Designing a nanobody against a gamma-glutamylcyclotransferase

The site on this target, a gamma-glutamylcyclotransferase from Paenibacillaceae, poses a problem of mixed chemistry. Its helices present hydrophobic side chains right beside glutamates, and the neighboring loops add tyrosines, an asparagine and charges of both signs. A binder has to cover the nonpolar surface while accommodating polar groups that would otherwise be surrounded by water. All structures and effects on binding described here come from computation, not experiment.

Target sequence: MYGESGRHTIRVFVYGTLLPGMPNRHIIEPYVRAMQPGRVRGRLLDAGSYPALVLEPAIGLRFVRGNWTDIDADGLPVLDELEEFYGIEEKNDYERVWIRDADEPNHEGWVYVWPTARGYPEAAGDWWPDAASNSRNRS

Starting nanobody: EVQLVESGGGLVQAGGSLRLFCAASGFSVSSYFMAWLRQAPGKRREWVALITPLERTTYADSVKDRFTISRDNAKNTVSLQMNSLKPEDTAIYFCARISLKELNLWGQGTQVTVSS

Modelled complex:
Amino acid sequence: MYGESGRHTIRVFVYGTLLPGMPNRHIIEPYVRAMQPGRVRGRLLDAGSYPALVLEPAIGLRFVRGNWTDIDADGLPVLDELEEFYGIEEKNDYERVWIRDADEPNHEGWVYVWPTARGYPEAAGDWWPDAASNSRNRS
Amino acid sequence: EVQLVESGGGLVQAGGSLRLFCAASGFSVSSYFMAWLRQAPGKRREWVALITPLERTTYADSVKDRFTISRDNAKNTVSLQMNSLKPEDTAIYFCARISLKELNLWGQGTQVTVSS
Repeated sequence: MYGESGRHTIRVFVYGTLLPGMPNRHIIEPYVRAMQPGRVRGRLLDAGSYPALVLEPAIGLRFVRGNWTDIDADGLPVLDELEEFYGIEEKNDYERVWIRDADEPNHEGWVYVWPTARGYPEAAGDWWPDAASNSRNRS
Repeated sequence: EVQLVESGGGLVQAGGSLRLFCAASGFSVSSYFMAWLRQAPGKRREWVALITPLERTTYADSVKDRFTISRDNAKNTVSLQMNSLKPEDTAIYFCARISLKELNLWGQGTQVTVSS
């Protein structure tokens, strides 16, 4: 089994504005080496122009679709800056945590999450590109 | 009011150089991801260069080693130094403020024309 250890890549679950075709994709595009669709157990929150994820790993009945994205390790500090993650026990906006795919046990890696919903509503559906296109019709 | 105003465009011979400037008002360029994009006639807007608050820089392959993005916090400006210009670099160049949490902001652009 040839692993990624010799290639210095990191796997990140991307579920929001960094998805292909979304506004901030270009930020990570230079680092992307591979992608595969997947999903994680959690709630997708709608903060207007961007989403957040609150994990529900144990018995959650909700899923969030996204891409497991293999990036060059040099891209991780750029993502940390964007998500305002400064380290363990720091004052962060998003937390970077390790999780597994809901369906594929061999798919695991990093994801940026909120510990709580912060009073934001759930997005319409489990796929941010669809939910973002529909957010203008809510109210 | 939040604005981005590009300047420094013009006509230049192939192989020449230009420096573009982006003046920001209403926010600090040091606090945001700042980028240059360009759009040639009949083509989609494409990404050119990016600078982060911690001054990490990234470039499109087509401009790497020829273009340099930089930031002047005292003047609240972002610059794009363009060397070894080619006719393929002809485009309207836009400065952008990129944010996860706020809508991306663009300027009106500045024309760069590279004659063969």

Residues are numbered sequentially along each chain, not by an antibody scheme. Each design makes one mutation in the working design, the best nanobody so far.

Design 1. N104H versus the starting nanobody: predicted binding is stronger. In CDR3, N104 hydrogen-bonds to the target's N24. Histidine keeps that bond and also lies against the target's P23, while the binder's K101 gains a backbone hydrogen bond to the target's S49. A ring that is both polar and flat probably suits an amide next to a proline. N104H enters the working design.

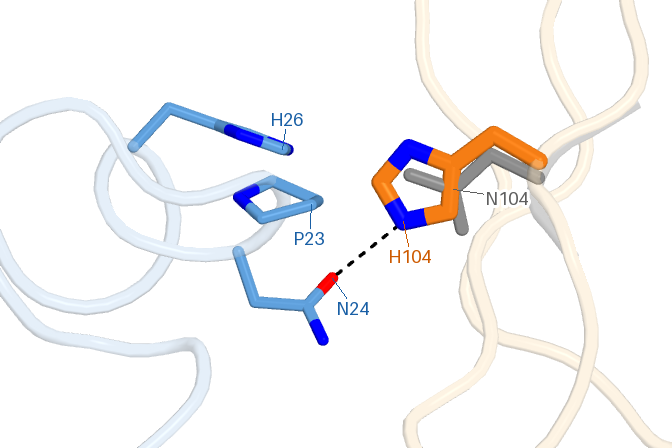
N104H beside the target's P23, N24 and H26, with the old side chain in gray, the new one in orange and target residues in blue. These views use one predicted model apiece and draw its polar contacts as dashes; a bond that most other predictions lack is treated as absent in the text.

Design 2. Modeling suggests that, upon K101Q, the binder loses much of its affinity. This CDR3 lysine forms a salt bridge with the target's D93, rests against Y50 and bonds to S49 through its backbone. With glutamine, no reliable bound structure emerges. The positive charge seems important, even with the target's like-charged R118 nearby, so K101 stays.

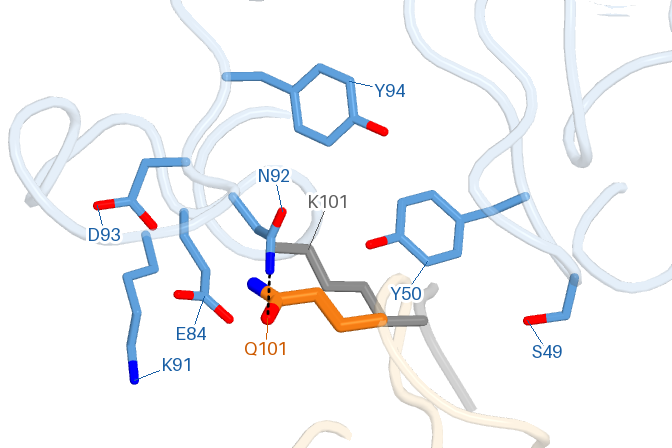
K101Q with the surrounding target residues, including S49, Y50 and D93.

Design 3. The model suggests that L50F leaves affinity higher than before. In CDR2, leucine contacts the target's I27, whereas phenylalanine reaches both I27 and V78. The larger ring plausibly covers more of this hydrophobic helical surface. The working design now carries L50F and N104H.

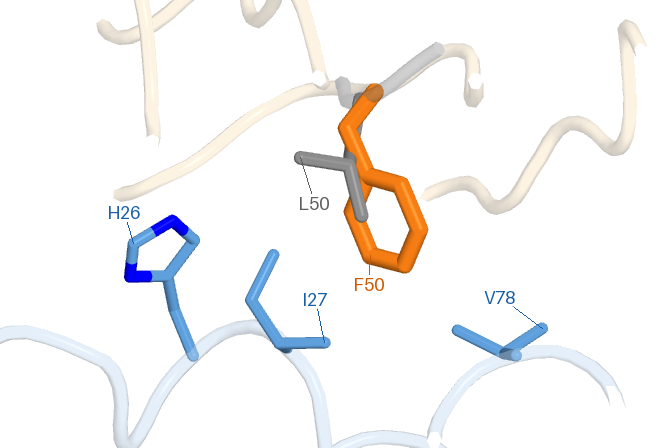
L50F near the target's H26, I27 and V78.

Design 4. Per the model, binding after L54Q moves neither up nor down. Both leucine and glutamine at this CDR2 position lean on the target's E81 and hydrogen-bond to it through the backbone. A main-chain bond needs no particular side chain, which may explain the tolerance. The working design keeps L54.

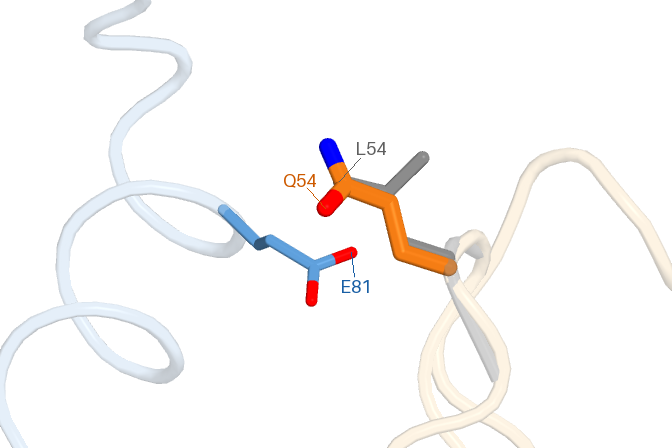
L54Q next to the target's E81.

Design 5. After T58V, the binder is expected to hold the target about as tightly as the working design does. T58, in CDR2, touches the target's P30 and Y31 and hydrogen-bonds to Y31. Valine, similar in shape but without the hydroxyl, retains only P30, and the binder's R56 loses contact with the target's V78. These interactions appear to add little, and the mutation is not adopted.

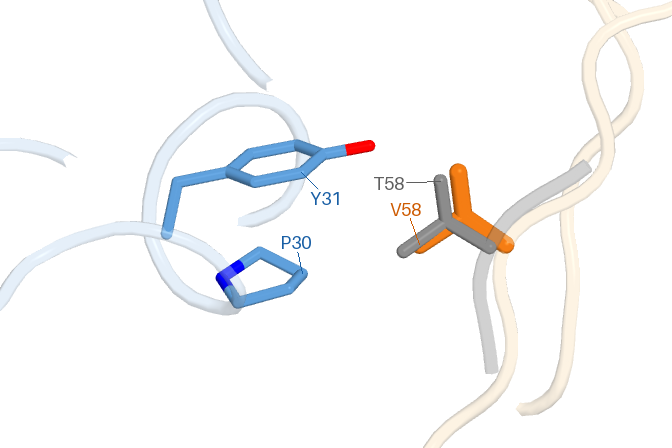
T58V beside the target's P30 and Y31.

Design 6. The R56Y variant is predicted to bind far more weakly than the working design. This CDR2 arginine lies across the target's P77 and V78 and forms a salt bridge with E81. Tyrosine preserves the packing but cannot pair charges, so the lost salt bridge is the likely cause. R56 is retained.

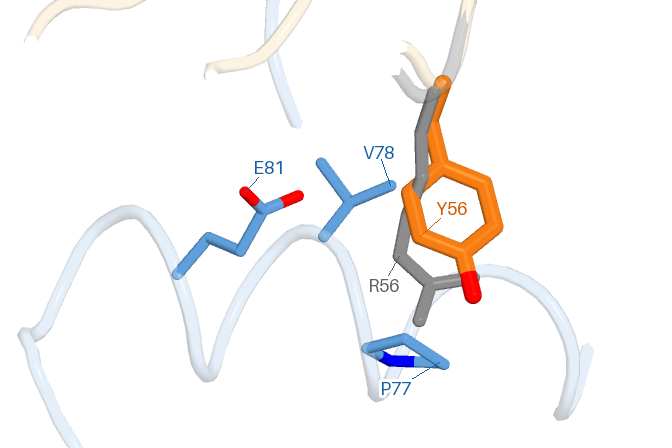
R56Y with the target's P77, V78 and E81.

Design 7. T58Q versus the working design: equivalent in predicted binding. Like valine, glutamine keeps the contact with the target's P30 and gives up both the packing and the hydrogen bond with Y31. That a polar and a nonpolar replacement fare alike supports the view that Y31 contributes little here. T58 remains.

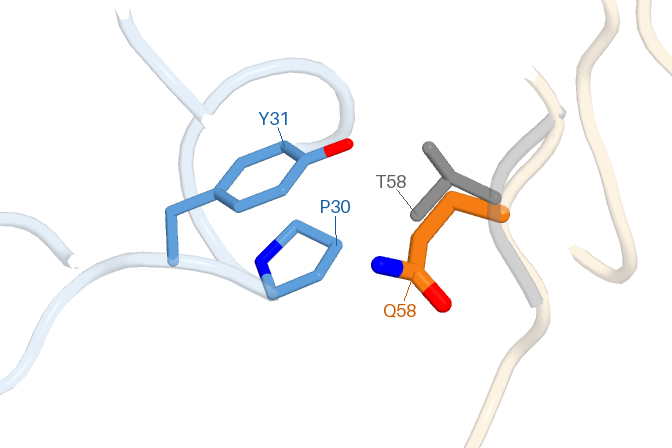
T58Q beside the target's P30 and Y31.

Design 8. Modeling indicates that L100W costs the binder a great deal of affinity. In CDR3, leucine nestles against the target's L82, E83 and Y94. The tryptophan variant has no trustworthy placement on the target, so its contacts cannot be read. The indole may simply be too large for the space, and leucine is kept.

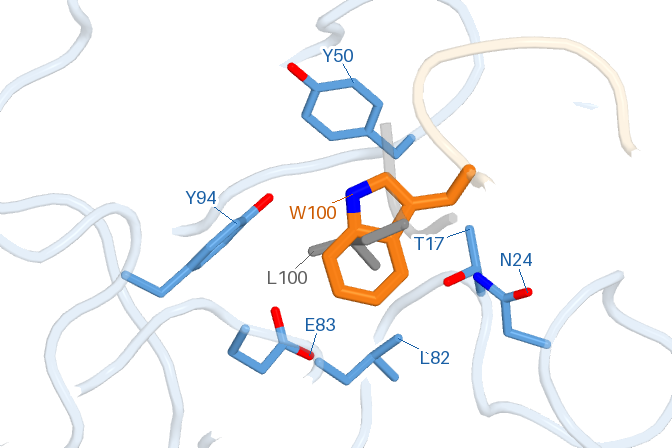
L100W among the target's T17, N24, Y50, L82, E83 and Y94.

Design 9. The model suggests that L54N leaves affinity where it was. Asparagine retains leucine's packing and backbone bond with the target's E81 and adds a side-chain hydrogen bond to it. That bond may only replace one that water already supplies. The working design is unchanged.

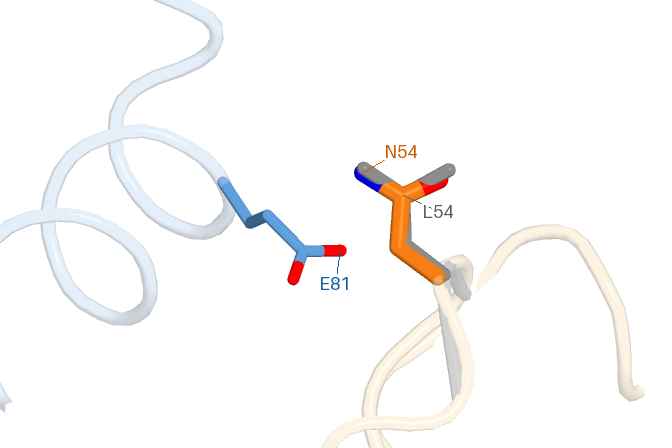
L54N next to the target's E81.

Design 10. Per the model, binding after P53S moves downward. The CDR2 proline only grazes the target's E81, while serine hydrogen-bonds to it through both backbone and side chain. The binder's R56 also slips off the target's V78, but that happens without penalty in design 5, so the contacts do not explain the decline. Proline may help by holding the loop in shape, and it stays.

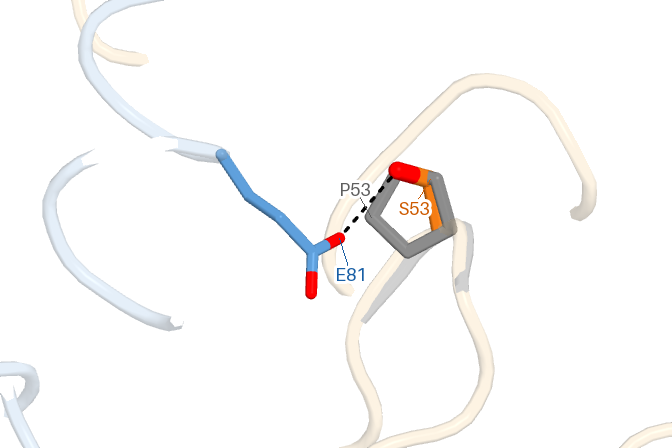
P53S near the target's E81.

Design 11. After H104N, the binder is predicted to hold the target more loosely than the working design does. This reversal of design 1 keeps the hydrogen bond to the target's N24 but removes the contact with P23. It strengthens the inference that histidine's ring packing is useful, now with the binder's F50 present. H104 is retained.

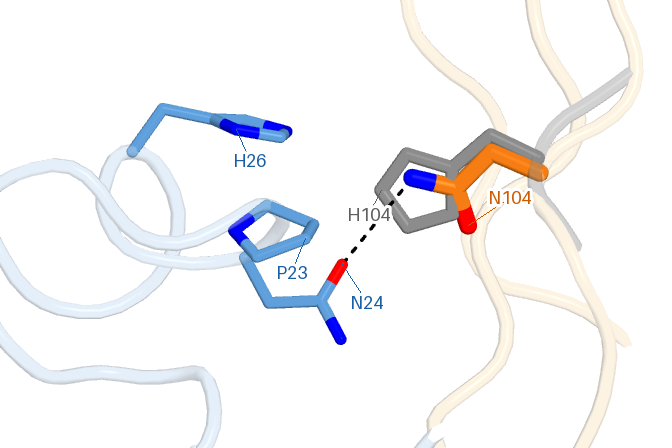
H104N beside the target's P23, N24 and H26.

Design 12. The S99D variant is computed to bind far more weakly than the working design. In the working design this CDR3 serine hardly meets the target's N24, yet with aspartate the complex cannot be modeled with confidence. Direct contacts do not account for so large an effect. The added charge might disturb the loop that presents the binder's L100 and K101. S99 stays.

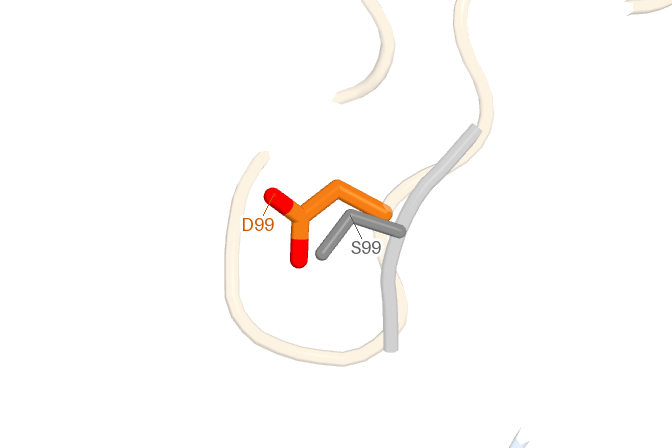
S99D, with no target residue close enough to be drawn.

Design 13. F33W versus the working design: much weaker in predicted binding. In CDR1, phenylalanine sits against the target's I27, V78, E81 and L82, and tryptophan touches the same residues. Elsewhere, the binder's K101 moves away from the target's R118, which should not hurt in itself. The contacts therefore leave the loss unexplained, though the bulkier ring may fit poorly. F33 is kept.

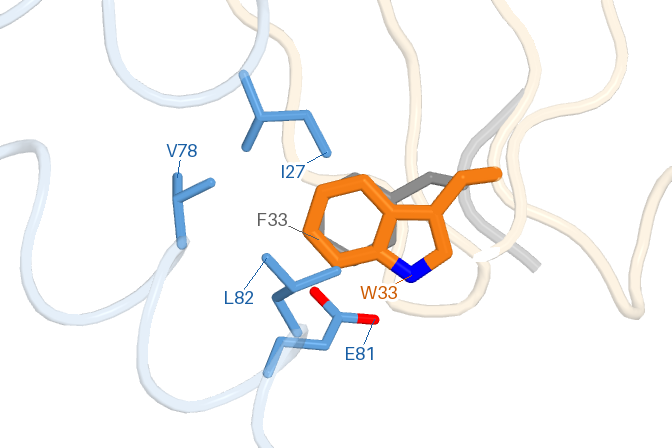
F33W against the target's I27, V78, E81 and L82.

Design 14. Modeling suggests that, upon L100D, the binder loses affinity. Aspartate still touches the target's L82 and gains hydrogen bonds to T17 and N24, but it gives up leucine's packing on E83 and Y94 and brings a negative charge near E83. The binder's K101 gains a salt bridge with the target's E84 and leaves the vicinity of R118. Repulsion and lost hydrophobic contact apparently outweigh these gains, so L100 remains.

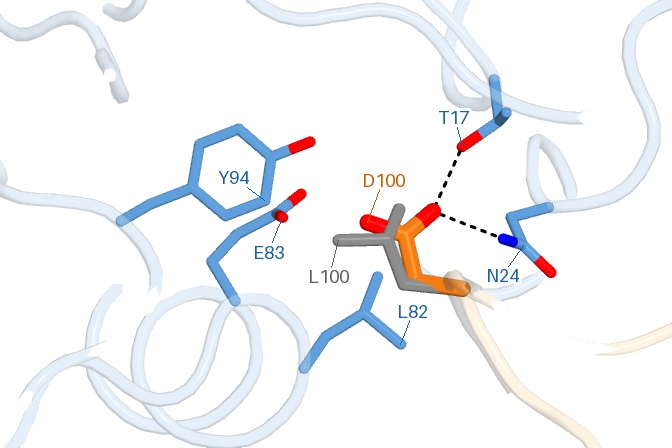
L100D among the target's T17, N24, L82, E83 and Y94.

Design 15. The model suggests that L54F leaves affinity essentially unchanged. Phenylalanine keeps the packing and backbone bond with the target's E81 and extends to Y86. With leucine, both amides and an aromatic ring performing alike, the side chain here seems to matter little. The mutation is not carried forward.

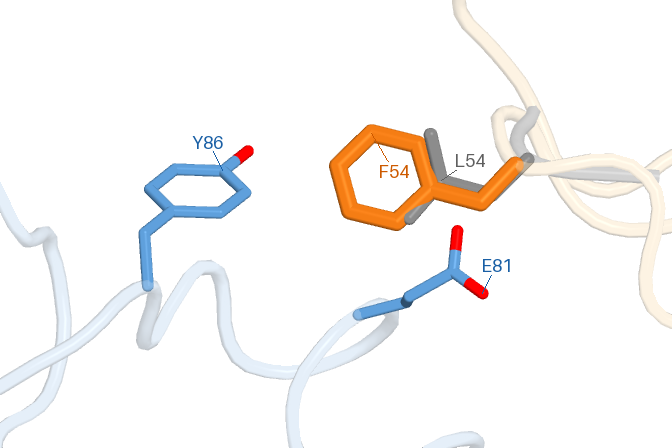
L54F with the target's E81 and Y86.

Design 16. Per the model, binding after F33L moves sharply downward. Leucine reaches the target's I27 but falls short of V78, E81 and L82, and the binder's L100 loses its contact with the target's Y94. Together with design 13, this suggests a space that leucine underfills and tryptophan crowds. F33 stays.

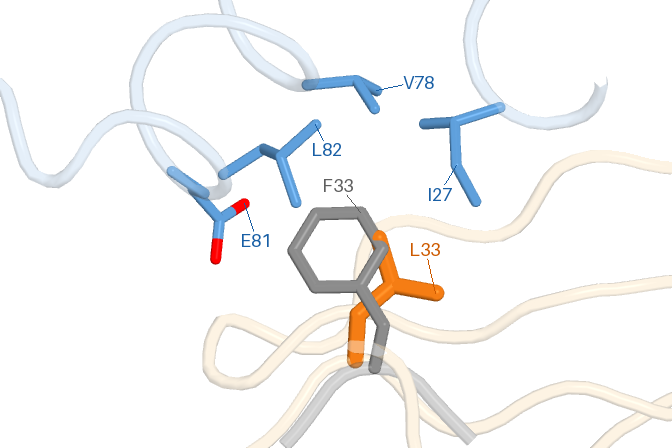
F33L near the target's I27, V78, E81 and L82.

Design 17. After F50N, the binder is expected to hold the target more loosely than the working design does. Phenylalanine covers the target's I27 and V78, whereas the small, polar asparagine only brushes I27. As with leucine at this position, less hydrophobic coverage is the probable reason for the weaker result. F50 is retained.

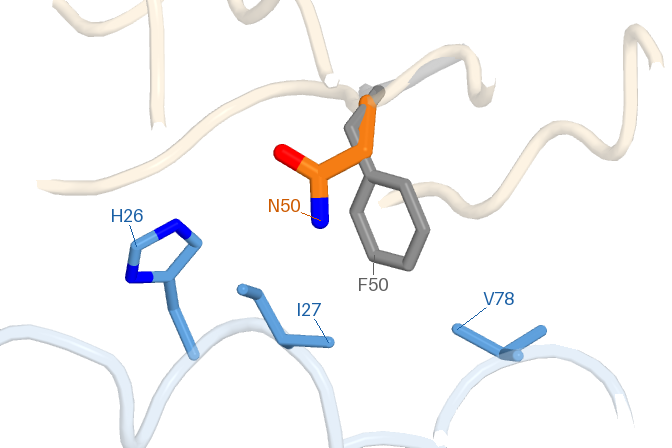
F50N near the target's H26, I27 and V78.

The best design overall is design 3, which combines L50F and N104H. It is predicted to bind far better than the starting nanobody, and its interface is modeled with confidence.

Final nanobody: EVQLVESGGGLVQAGGSLRLFCAASGFSVSSYFMAWLRQAPGKRREWVAFITPLERTTYADSVKDRFTISRDNAKNTVSLQMNSLKPEDTAIYFCARISLKELHLWGQGTQVTVSS

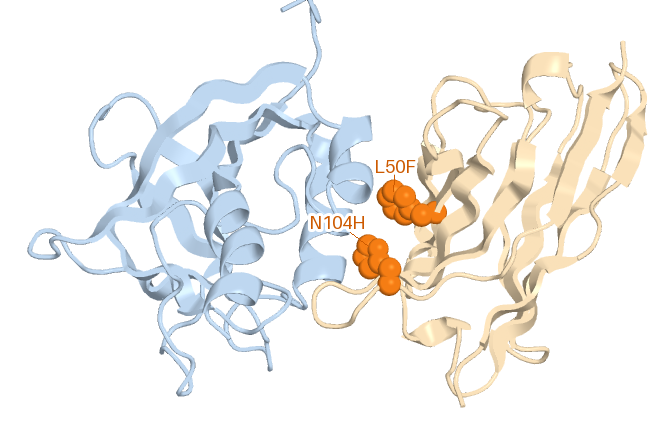
The whole final complex, with the target in pale blue, the binder in pale orange and the side chains changed by L50F and N104H as orange spheres.

The predictions favor a closely fitted hydrophobic center: phenylalanine at binder positions 33 and 50 over the target's I27 and V78, and leucine at 100 against the target's L82 and Y94. Around it they favor positive charges, with R56 paired to the target's E81 and K101 to its D93, and histidine at 104 to engage the target's P23 and N24. The binder's P53 and S99 are best preserved despite their slight contact, while positions 54 and 58 accept every replacement tried.

The models argue against tryptophan at 33 or 100, smaller side chains at 33 or 50, neutral replacements at 56 or 101, and aspartate at 99 or 100. Extra hydrogen bonds alone bring no predicted gain in these designs. What the predictions reward is added ring packing that leaves the salt bridges intact.